# Mutating a minibinder against a bacterial DUF433 domain-containing protein

Target, a DUF433 domain-containing protein: MEEMKTNRDDYGPAVATQYAYIAQADGVRGGHAIIAGTRIGVHDVIGLLQNGETVDSVVTQSFPNLTRAQVYECLAYYEDHRGEIDVLVARQMSRETV

Starting minibinder, 74 residues: SEFEKRLKAVQEQVEQAFQEFEQEGLVDPEIQRRILERLSQVQSDKDLDEFFDYLIGGSPLGIRIYNAIAAQLQ

The two are predicted to dock like this:
């Protein structure tokens, strides 16, 4: 982020952006943020990265059907939603691990 | 029924994964016991979805099992 303070950043009307790959669906993962079309939560991906995996290991080993773009968008989502995702990761880690 | 066929396919993939883990030296009997216990509670397609969520959120070994099941059921 830049900071703040730029006084010449108007490009015309802002277009609201939506995440291309992140969605919420009723009945999937409790309604939490998932990668669209899957049952994989953003918090599942963030938890793996925080536990030592890399983007490369996520898409080659852990979730080989995901693309790097989907994983990078989980990171982007996380930067804007840290509190939400941190709670979900903590809840998942406090349950018995499989 | 179709549910029973899907459940049997999932059970077979779980057992196959445990055999592969043993061959790789990745045996964790407590994790395997927990997976089998959770699988024994599955009585519906909704329970299967919850079992998949349990695998995805559990550990790298659980994720490998989920991936094997997903590949089989496609």
């Amino acid at each position: 982020m830049e900071e703040m303070k730029t006084n010449r950043d108007d490009y015309g009307p802002a277009v609201a952006t939506q995440y291309a790959y992140i969605a919420q669906a009723d009945g999937v993962r409790g309604g939490h943020a998932i990668i669209a079309g899957t049952r994989i939560g953003v918090h599942d991906v963030i938890g793996l990265l925080q536990n030592g995996e890399t983007v490369d290991s996520v898409v080659t080993q852990s979730f080989p059907n995901l693309t790097r773009a989907q994983v990078y968008e989980c990171l982007a989502y996380y930067e804007d939603h840290r509190g939400e995702i941190d709670v979900l990761v903590a809840r998942q880690m406090s349950r018995e691990t499989v | 029924s179709e549910f029973e066929k899907r459940l049997k396919a999932v059970q077979e993939q779980v057992e196959q994964a445990f055999q592969e883990f043993e061959q790789e030296g990745l045996v964790d009997p407590e994790i395997q016991r927990r997976i089998l216990e959770r699988l024994s509670q599955v009585q519906s397609d909704k329970d299967l979805d919850e079992f998949f969520d349990y695998l995805i959120g559990g550990s790298p070994l659980g994720i490998r099992i989920y991936n094997a099941i997903a590949a089989q059921l496609q």

The target site combines helical residues (Asp44, Leu48, Gln61, Ser62, Gln92) with loop residues (Arg29, Arg39, Ile40, Phe63, Pro64, Asn65, Arg95, Thr97). Initially, binder helix 3 sets Asp49 against target Arg39, pairs Asp53 with target Arg29 and Arg39, and rests Ile56 on target Arg39, Asp44 and Phe63. In binder helix 4, Ile63 meets target Leu48, Ser62 and Phe63, while Asn67 hydrogen-bonds to that serine's backbone. Arg34, in binder helix 2, forms a salt bridge with target Glu96.

All structures and effects described here come from computation, not from experiment. Mutations are always in the binder, and each mutant is compared with the parent sequence, the best design up to that point.

## 1. Positions 41 and 52

Changing glutamine 41 to alanine and phenylalanine 52 to isoleucine is predicted to be advantageous. Position 41, in helix 2, has no stable target contact either way, while Ile52, in helix 3, now grazes target Arg39. Binder Tyr66 newly lies against target Ile40 and Phe63, and this added nonpolar packing may explain the gain. The mutant becomes the parent sequence.

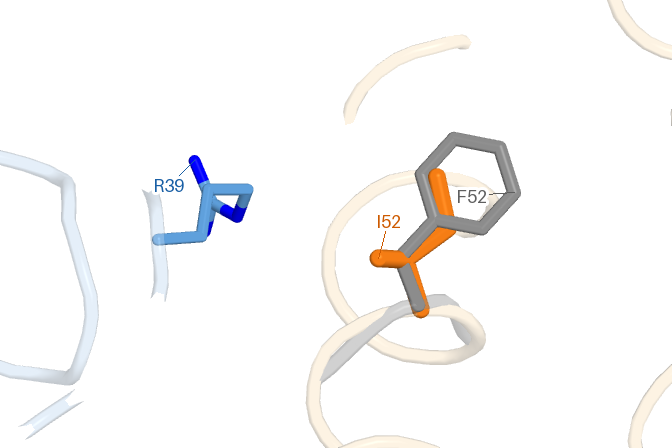
Phenylalanine 52 to isoleucine near target Arg39, with the old side chain gray, the new one orange and the target blue. Only one of the repeated predictions is pictured each time, with dashes for its possible hydrogen bonds; the text goes by what most predictions agree on, which may be fewer bonds.

## 2. Positions 56 and 67

With isoleucine 56 to valine and asparagine 67 to serine, predicted affinity decreases sharply. The shorter valine keeps target Ile40, Asp44 and Phe63 but loses Arg39. Ser67 meets target Pro64 and gives up the hydrogen bond to the Ser62 backbone. Either loss could outweigh a new bond from binder Tyr66 to the target Arg39 backbone. The parent sequence stays.

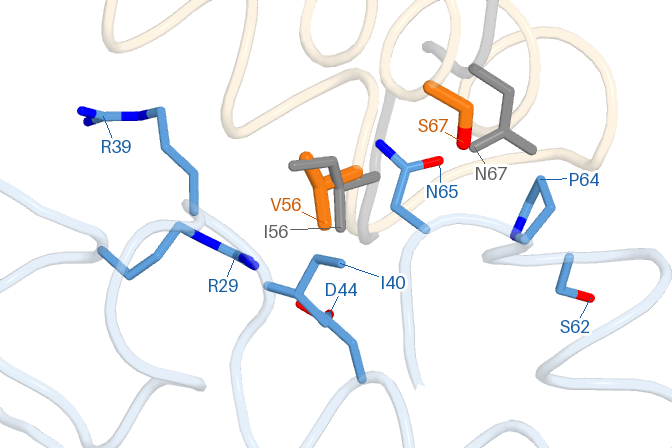
Isoleucine 56 to valine and asparagine 67 to serine, with target Arg39, Ile40, Asp44, Ser62 and Pro64.

## 3. Positions 56 and 57

Isoleucine 56 to lysine with glycine 57 to histidine is predicted to be severely damaging, and is discarded. No reliable binding mode emerges. In the parent sequence, Ile56 nestles among target Arg39, Ile40, Asp44 and Phe63, and the Gly57 backbone hydrogen-bonds to target Gln92. Burying a charge, or adding a ring at so close an approach, could disrupt the fit.

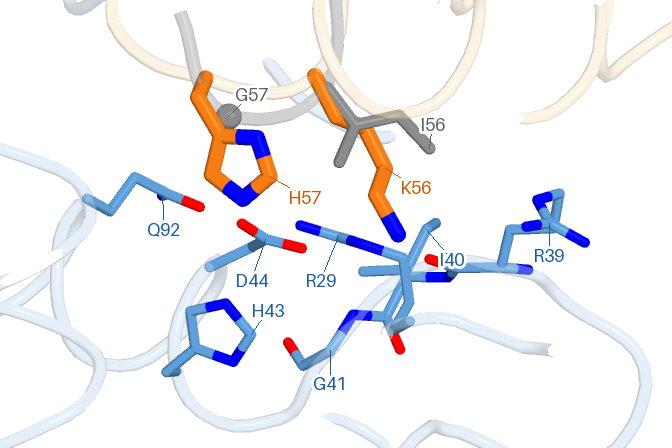
Isoleucine 56 to lysine and glycine 57 to histidine, laid onto the earlier pose beside target Arg39, Ile40, Asp44 and Gln92.

## 4. Positions 49 and 52

For aspartate 49 to lysine and isoleucine 52 to leucine, the predicted effect is strongly negative. Lys49 still lies against target Arg39, but now brings like charges together, a plausible cost. Leu52 also loses its light touch on that arginine. Neither mutation is kept.

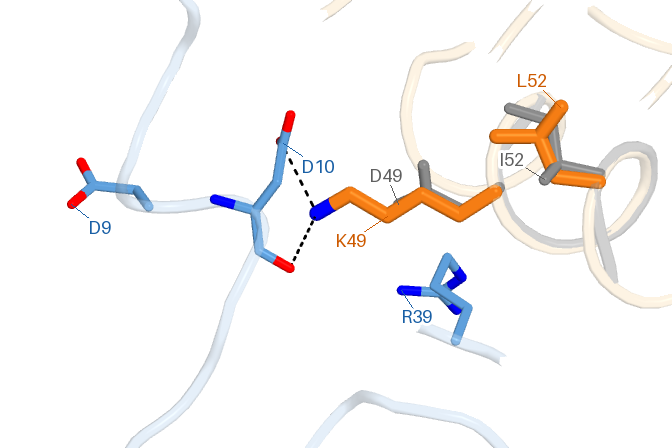
Aspartate 49 to lysine and isoleucine 52 to leucine near target Asp9, Asp10 and Arg39, with the old binder laid onto the new pose.

## 5. Positions 49 and 63

Mutating aspartate 49 to glycine and isoleucine 63 to leucine is predicted to weaken binding. Gly49 trades side-chain packing on target Arg39 for a backbone hydrogen bond, and binder Ile52 moves against the same arginine. Leu63 retains target Ser62 and Phe63 but loses Leu48. Poorer packing, or glycine's tendency to loosen helices, may be responsible. The parent sequence stands.

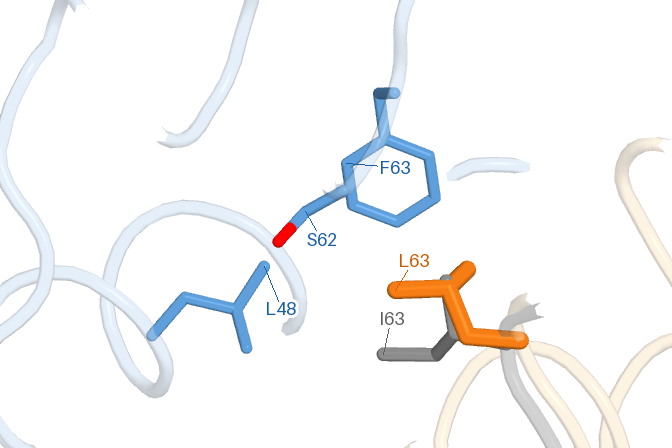
Isoleucine 63 to leucine beside target Leu48, Ser62 and Phe63.

## 6. Positions 42, 49, 60 and 62

This mutant combines valine 42 to isoleucine, aspartate 49 to tyrosine, proline 60 to alanine and glycine 62 to aspartate, and predicted affinity increases. Tyr49 takes over the contact with target Arg39, and aromatic rings generally pair well with arginine's flat, charged group. Loop position 42 and helix 4 positions 60 and 62 make no persistent target contact in this comparison. The binder also repositions, so no single mutation can be credited. All four enter the parent sequence.

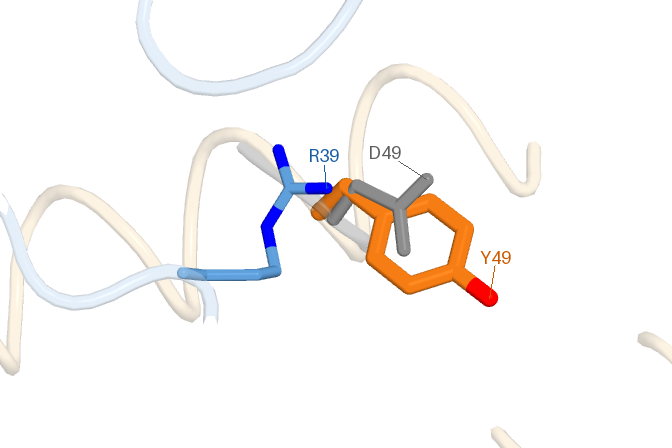
Aspartate 49 to tyrosine next to target Arg39.

## 7. Positions 34, 38, 49 and 59

Together, arginine 34 to tyrosine, arginine 38 to isoleucine, tyrosine 49 to histidine and serine 59 to alanine are predicted to weaken binding greatly. His49 maintains the contact with target Arg39, position 38 loses only a glancing contact with target Val98, and positions 34 and 59 engage the target in neither version. These small differences do not explain the drop. The mutant is set aside.

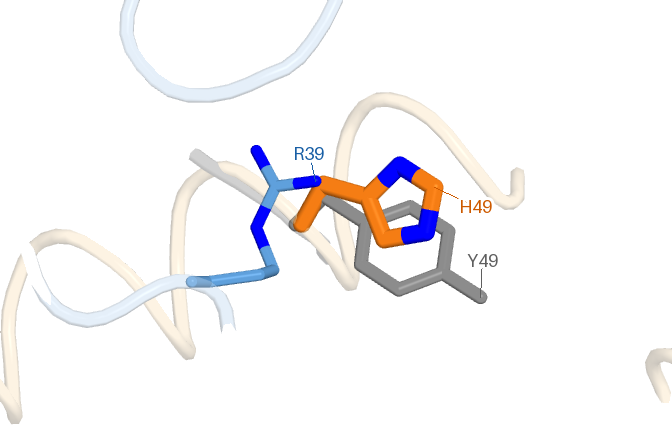
Tyrosine 49 to histidine next to target Arg39.

## 8. Positions 57 and 58

The predicted effect of glycine 57 to serine and glycine 58 to alanine is strongly negative. Gly57, at the end of helix 3, only brushes target Asp44, Gln92 and Arg95, whereas serine hydrogen-bonds to target Arg29 and Gln92. Ala58, in the following loop, has no lasting contact. However, the binder shifts and its Ile63 leaves target Leu48, suggesting that this turn needs glycine's small size or backbone freedom. Both glycines stay.

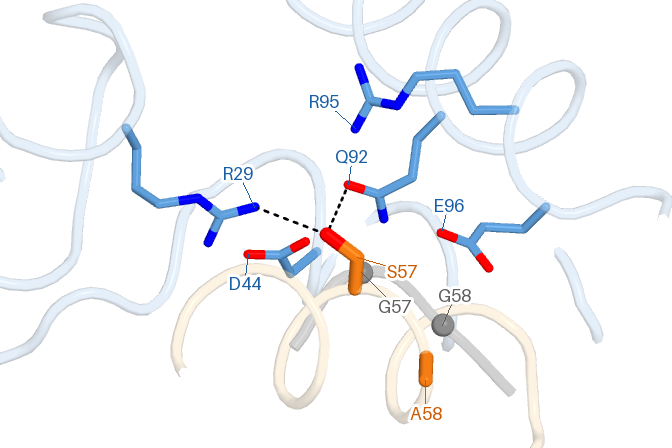
Glycine 57 to serine and glycine 58 to alanine, with target Arg29, Asp44, Gln92 and Arg95.

## 9. Positions 57 and 58

Glycine 57 to glutamate with glycine 58 to tyrosine is predicted to be highly damaging. The complex cannot be modelled with confidence, so new contacts are unknown. Since Gly57 already skirts target Asp44, Gln92 and Arg95, bulky side chains may crowd the turn. The parent sequence is unchanged.

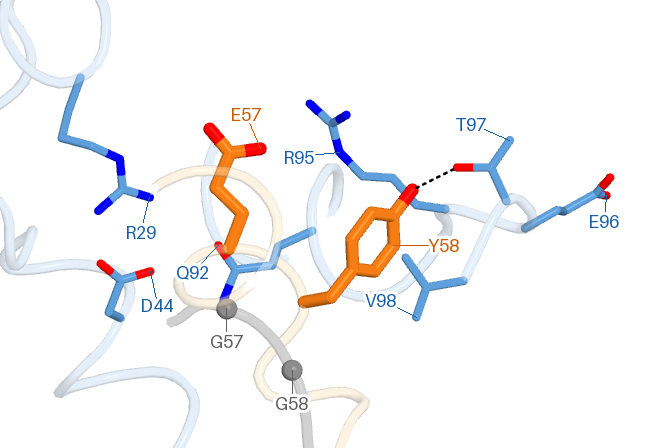
Glycine 57 to glutamate and glycine 58 to tyrosine, with target Arg29, Asp44, Gln92 and Arg95.

## 10. Positions 58 and 67

After glycine 58 to aspartate and asparagine 67 to glycine, predicted affinity decreases steeply. Asp58 gains only faint contacts with target Gln92, Arg95 and Glu96. Gly67 merely skims target Ser62 and Phe63, having lost the hydrogen bond. The binder moves and its Ile63 parts from target Ser62, so helix 4 appears less well anchored. Both mutations are dropped.

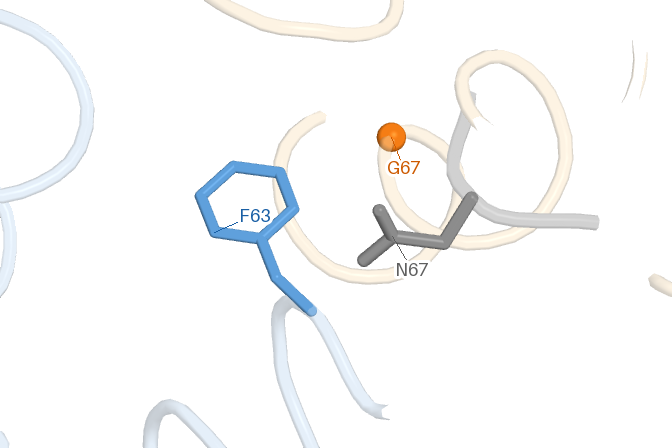
Asparagine 67 to glycine near target Phe63, with the old binder laid onto the new pose.

## 11. Positions 34 and 70

Arginine 34 to glutamine with alanine 70 to asparagine is predicted to strengthen binding. In the parent sequence, Arg34 no longer holds a stable target contact, whereas Gln34 hydrogen-bonds to target Arg95. A neutral amide plausibly suits that neighbour better than another positive charge. Asn70, in helix 4, adds a light contact with target Asn65 and may also contribute. This mutant is the new parent sequence.

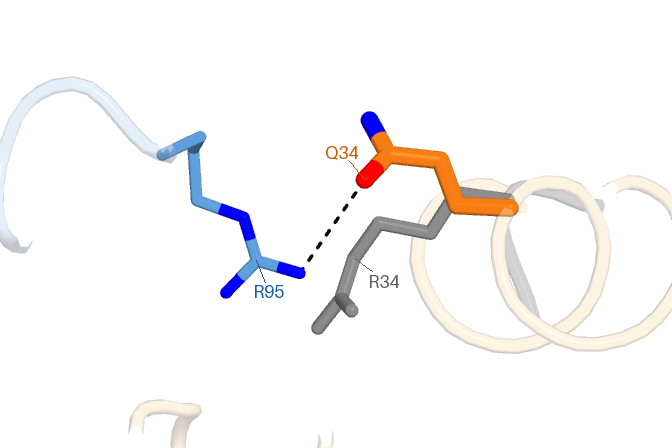
Arginine 34 to glutamine beside target Arg95.

## 12. Positions 52 and 56

With isoleucine 52 to tyrosine and isoleucine 56 to tryptophan, the predicted effect is severely negative, and no dependable pose is found. Ile52 borders target Arg39, and Ile56 already fills the space between target Arg39, Ile40, Asp44 and Phe63, so large rings probably lack room. The isoleucines are retained.

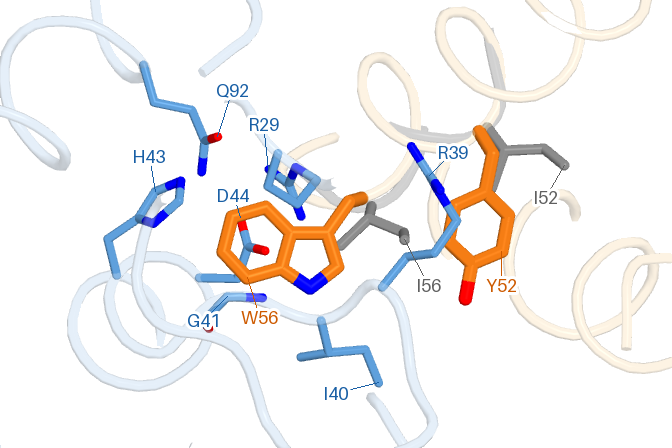
Isoleucine 52 to tyrosine and isoleucine 56 to tryptophan, laid onto the earlier pose near target Arg39, Ile40 and Asp44.

## 13. Positions 49 and 56

Returning tyrosine 49 to aspartate while changing isoleucine 56 to proline is predicted to weaken binding substantially. Asp49 forms a salt bridge with target Arg39, and binder Tyr66 gains target Ile40. Yet the binder shifts, and Pro56 replaces isoleucine's packing with marginal contacts to target Arg29, Asp44 and Gln92. That loss, perhaps with distortion of helix 3, seems to outweigh the gains. The parent sequence remains.

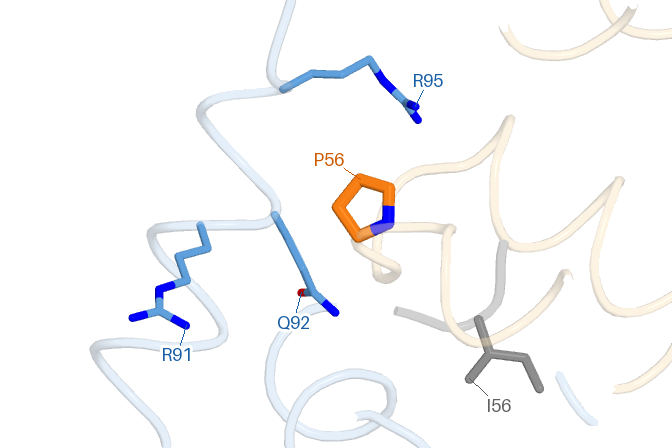
Isoleucine 56 to proline near target Arg91, Gln92 and Arg95, with the old binder laid onto the new pose.

## 14. Positions 34, 56, 59 and 66

Combining glutamine 34 to asparagine, isoleucine 56 to valine, serine 59 to proline and tyrosine 66 to methionine is predicted to be very damaging. The binder's placement becomes uncertain. The mutations disturb both the Arg95 side of the target, contacted by binder Gln34 and lightly by Ser59, and the patch around target Phe63, covered by binder Ile56 and Tyr66. Their effects cannot be separated, and none is adopted.

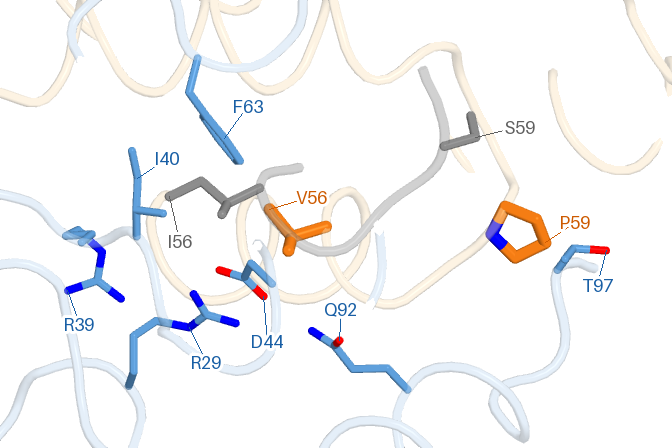
Isoleucine 56 to valine and serine 59 to proline, with target Arg39, Ile40, Phe63, Gln92 and Thr97.

## 15. Positions 49 and 54

Tyrosine 49 to histidine with tyrosine 54 to phenylalanine is predicted to be tolerated, leaving affinity about the same. His49 stays against target Arg39. Phe54, in helix 3, loses a hydrogen bond to target Arg95 but still packs there, suggesting that the ring matters more than the hydroxyl. The result also hints that His49 alone did not cause the drop in mutant 7. Without a clear gain, the parent sequence is kept.

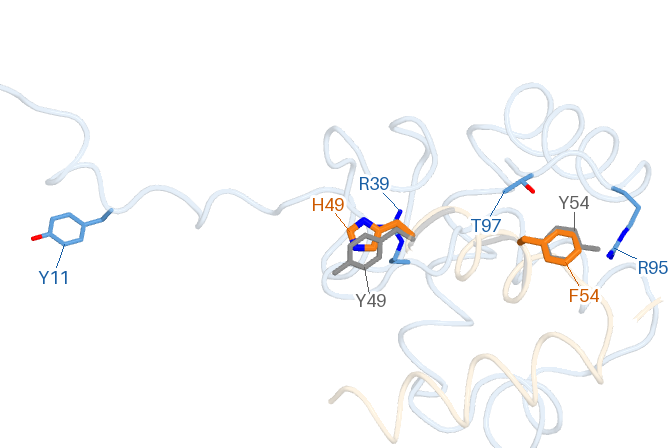
Tyrosine 49 to histidine and tyrosine 54 to phenylalanine, with target Arg39 and Arg95.

## 16. Positions 31 and 32

With isoleucine 31 to valine and glutamine 32 to lysine, predicted affinity decreases. Neither helix 2 position has a stable target contact before or after, so the interface offers no explanation, although an effect on the binder's own fold is possible. The mutations are not carried forward.

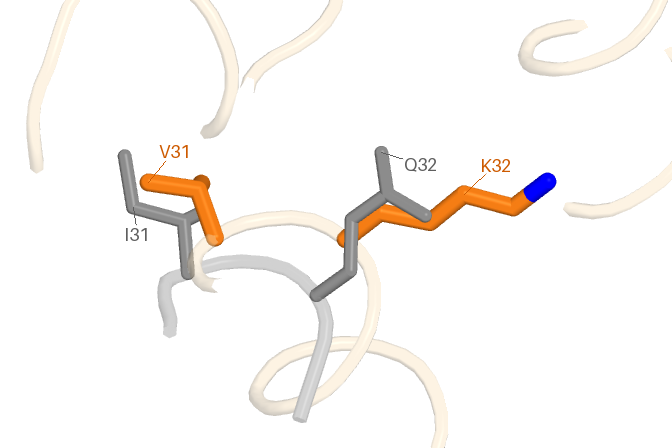
Isoleucine 31 to valine and glutamine 32 to lysine, with no target residue close enough to draw.

## 17. Positions 49 and 66

The predicted effect of tyrosine 49 to arginine and tyrosine 66 to arginine is strongly negative. Arg49 keeps only slight contact with target Arg39, consistent with charge repulsion. Arg66 preserves packing on target Phe63 and hydrogen-bonds to the Ser62 backbone, but binder Ile63 loses that phenylalanine. New hydrogen bonds from binder Arg38 to target Thr97 and the Arg95 backbone apparently do not compensate. Both tyrosines remain.

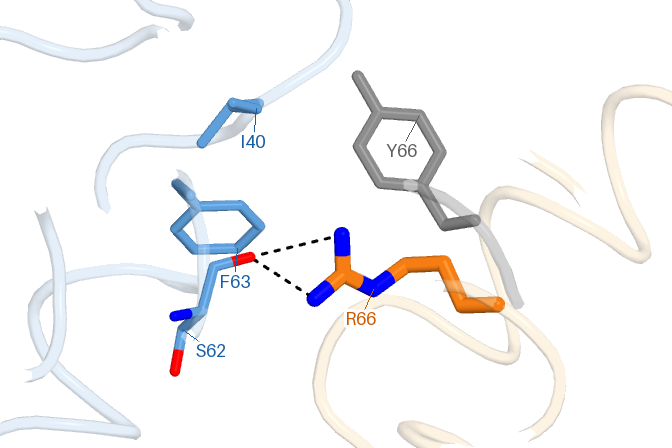
Tyrosine 66 to arginine beside target Ile40, Ser62 and Phe63.

## 18. Positions 56 and 67

Changing isoleucine 56 to leucine and asparagine 67 to lysine is predicted to weaken binding greatly. Leu56 keeps target Arg39, Ile40 and Phe63 but exchanges Asp44 for Arg29. Lys67 meets target Pro64 and moves its hydrogen bond from the Ser62 backbone to that of Gln61. Binder Arg38 again bonds to target Arg95 and Thr97. Contacts remain plentiful, so their geometry may matter more than their number. The parent sequence is retained.

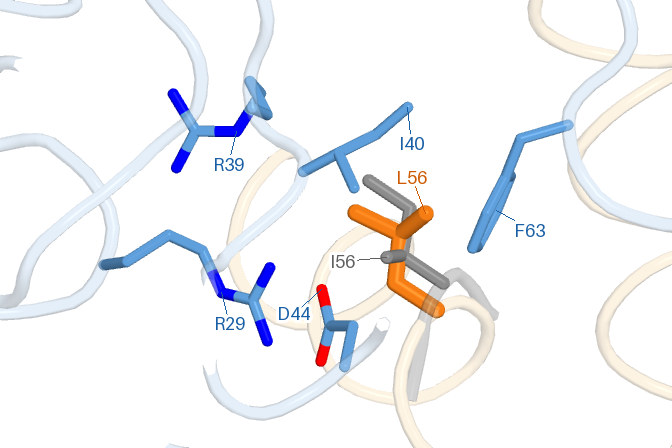
Isoleucine 56 to leucine among target Arg29, Arg39, Ile40, Asp44 and Phe63.

## The resulting design and what the target favors

The best design is mutant 11, which also carries the mutations of mutants 1 and 6. It has a confidently modelled interface and is predicted to bind far better than the starting design.

Its sequence is: SEFEKRLKAVQEQVEQAFQEFEQEGLVDPEIQRQILERLSAIQSDKDLYEFIDYLIGGSALDIRIYNAINAQLQ

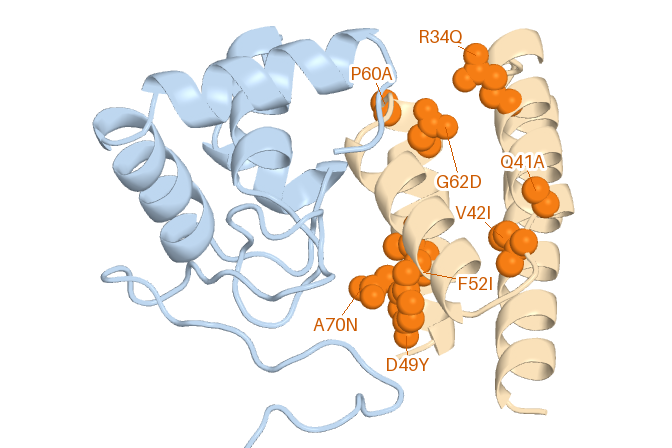
The whole final complex, with the target pale blue, the binder pale orange and side chains that differ from the start as orange spheres.

The predictions favor nonpolar packing around target Phe63, supplied by binder Ile56, Ile63 and Tyr66. Every mutant replacing one of these fares worse, even with valine or leucine standing in for isoleucine, though always alongside other mutations. Beside this patch, binder Asn67 appears to have the right reach for the target Ser62 backbone.

Around the target's arginines, the predictions favor acidic, aromatic and neutral polar side chains. Binder Asp53, never mutated, forms salt bridges with target Arg29 and Arg39, while a ring at binder position 49 packs on the latter. In the final model, target Arg95 receives a hydrogen bond from binder Gln34, a salt bridge from Asp62, and both packing and a hydrogen bond from Tyr54, whose hydroxyl seems dispensable.

The predictions argue against positive charge at binder position 49, any departure from isoleucine at 56, and replacing the glycines at 57 and 58. They also suggest that extra hydrogen bonds seldom repay a disturbed fit at the centre of the interface.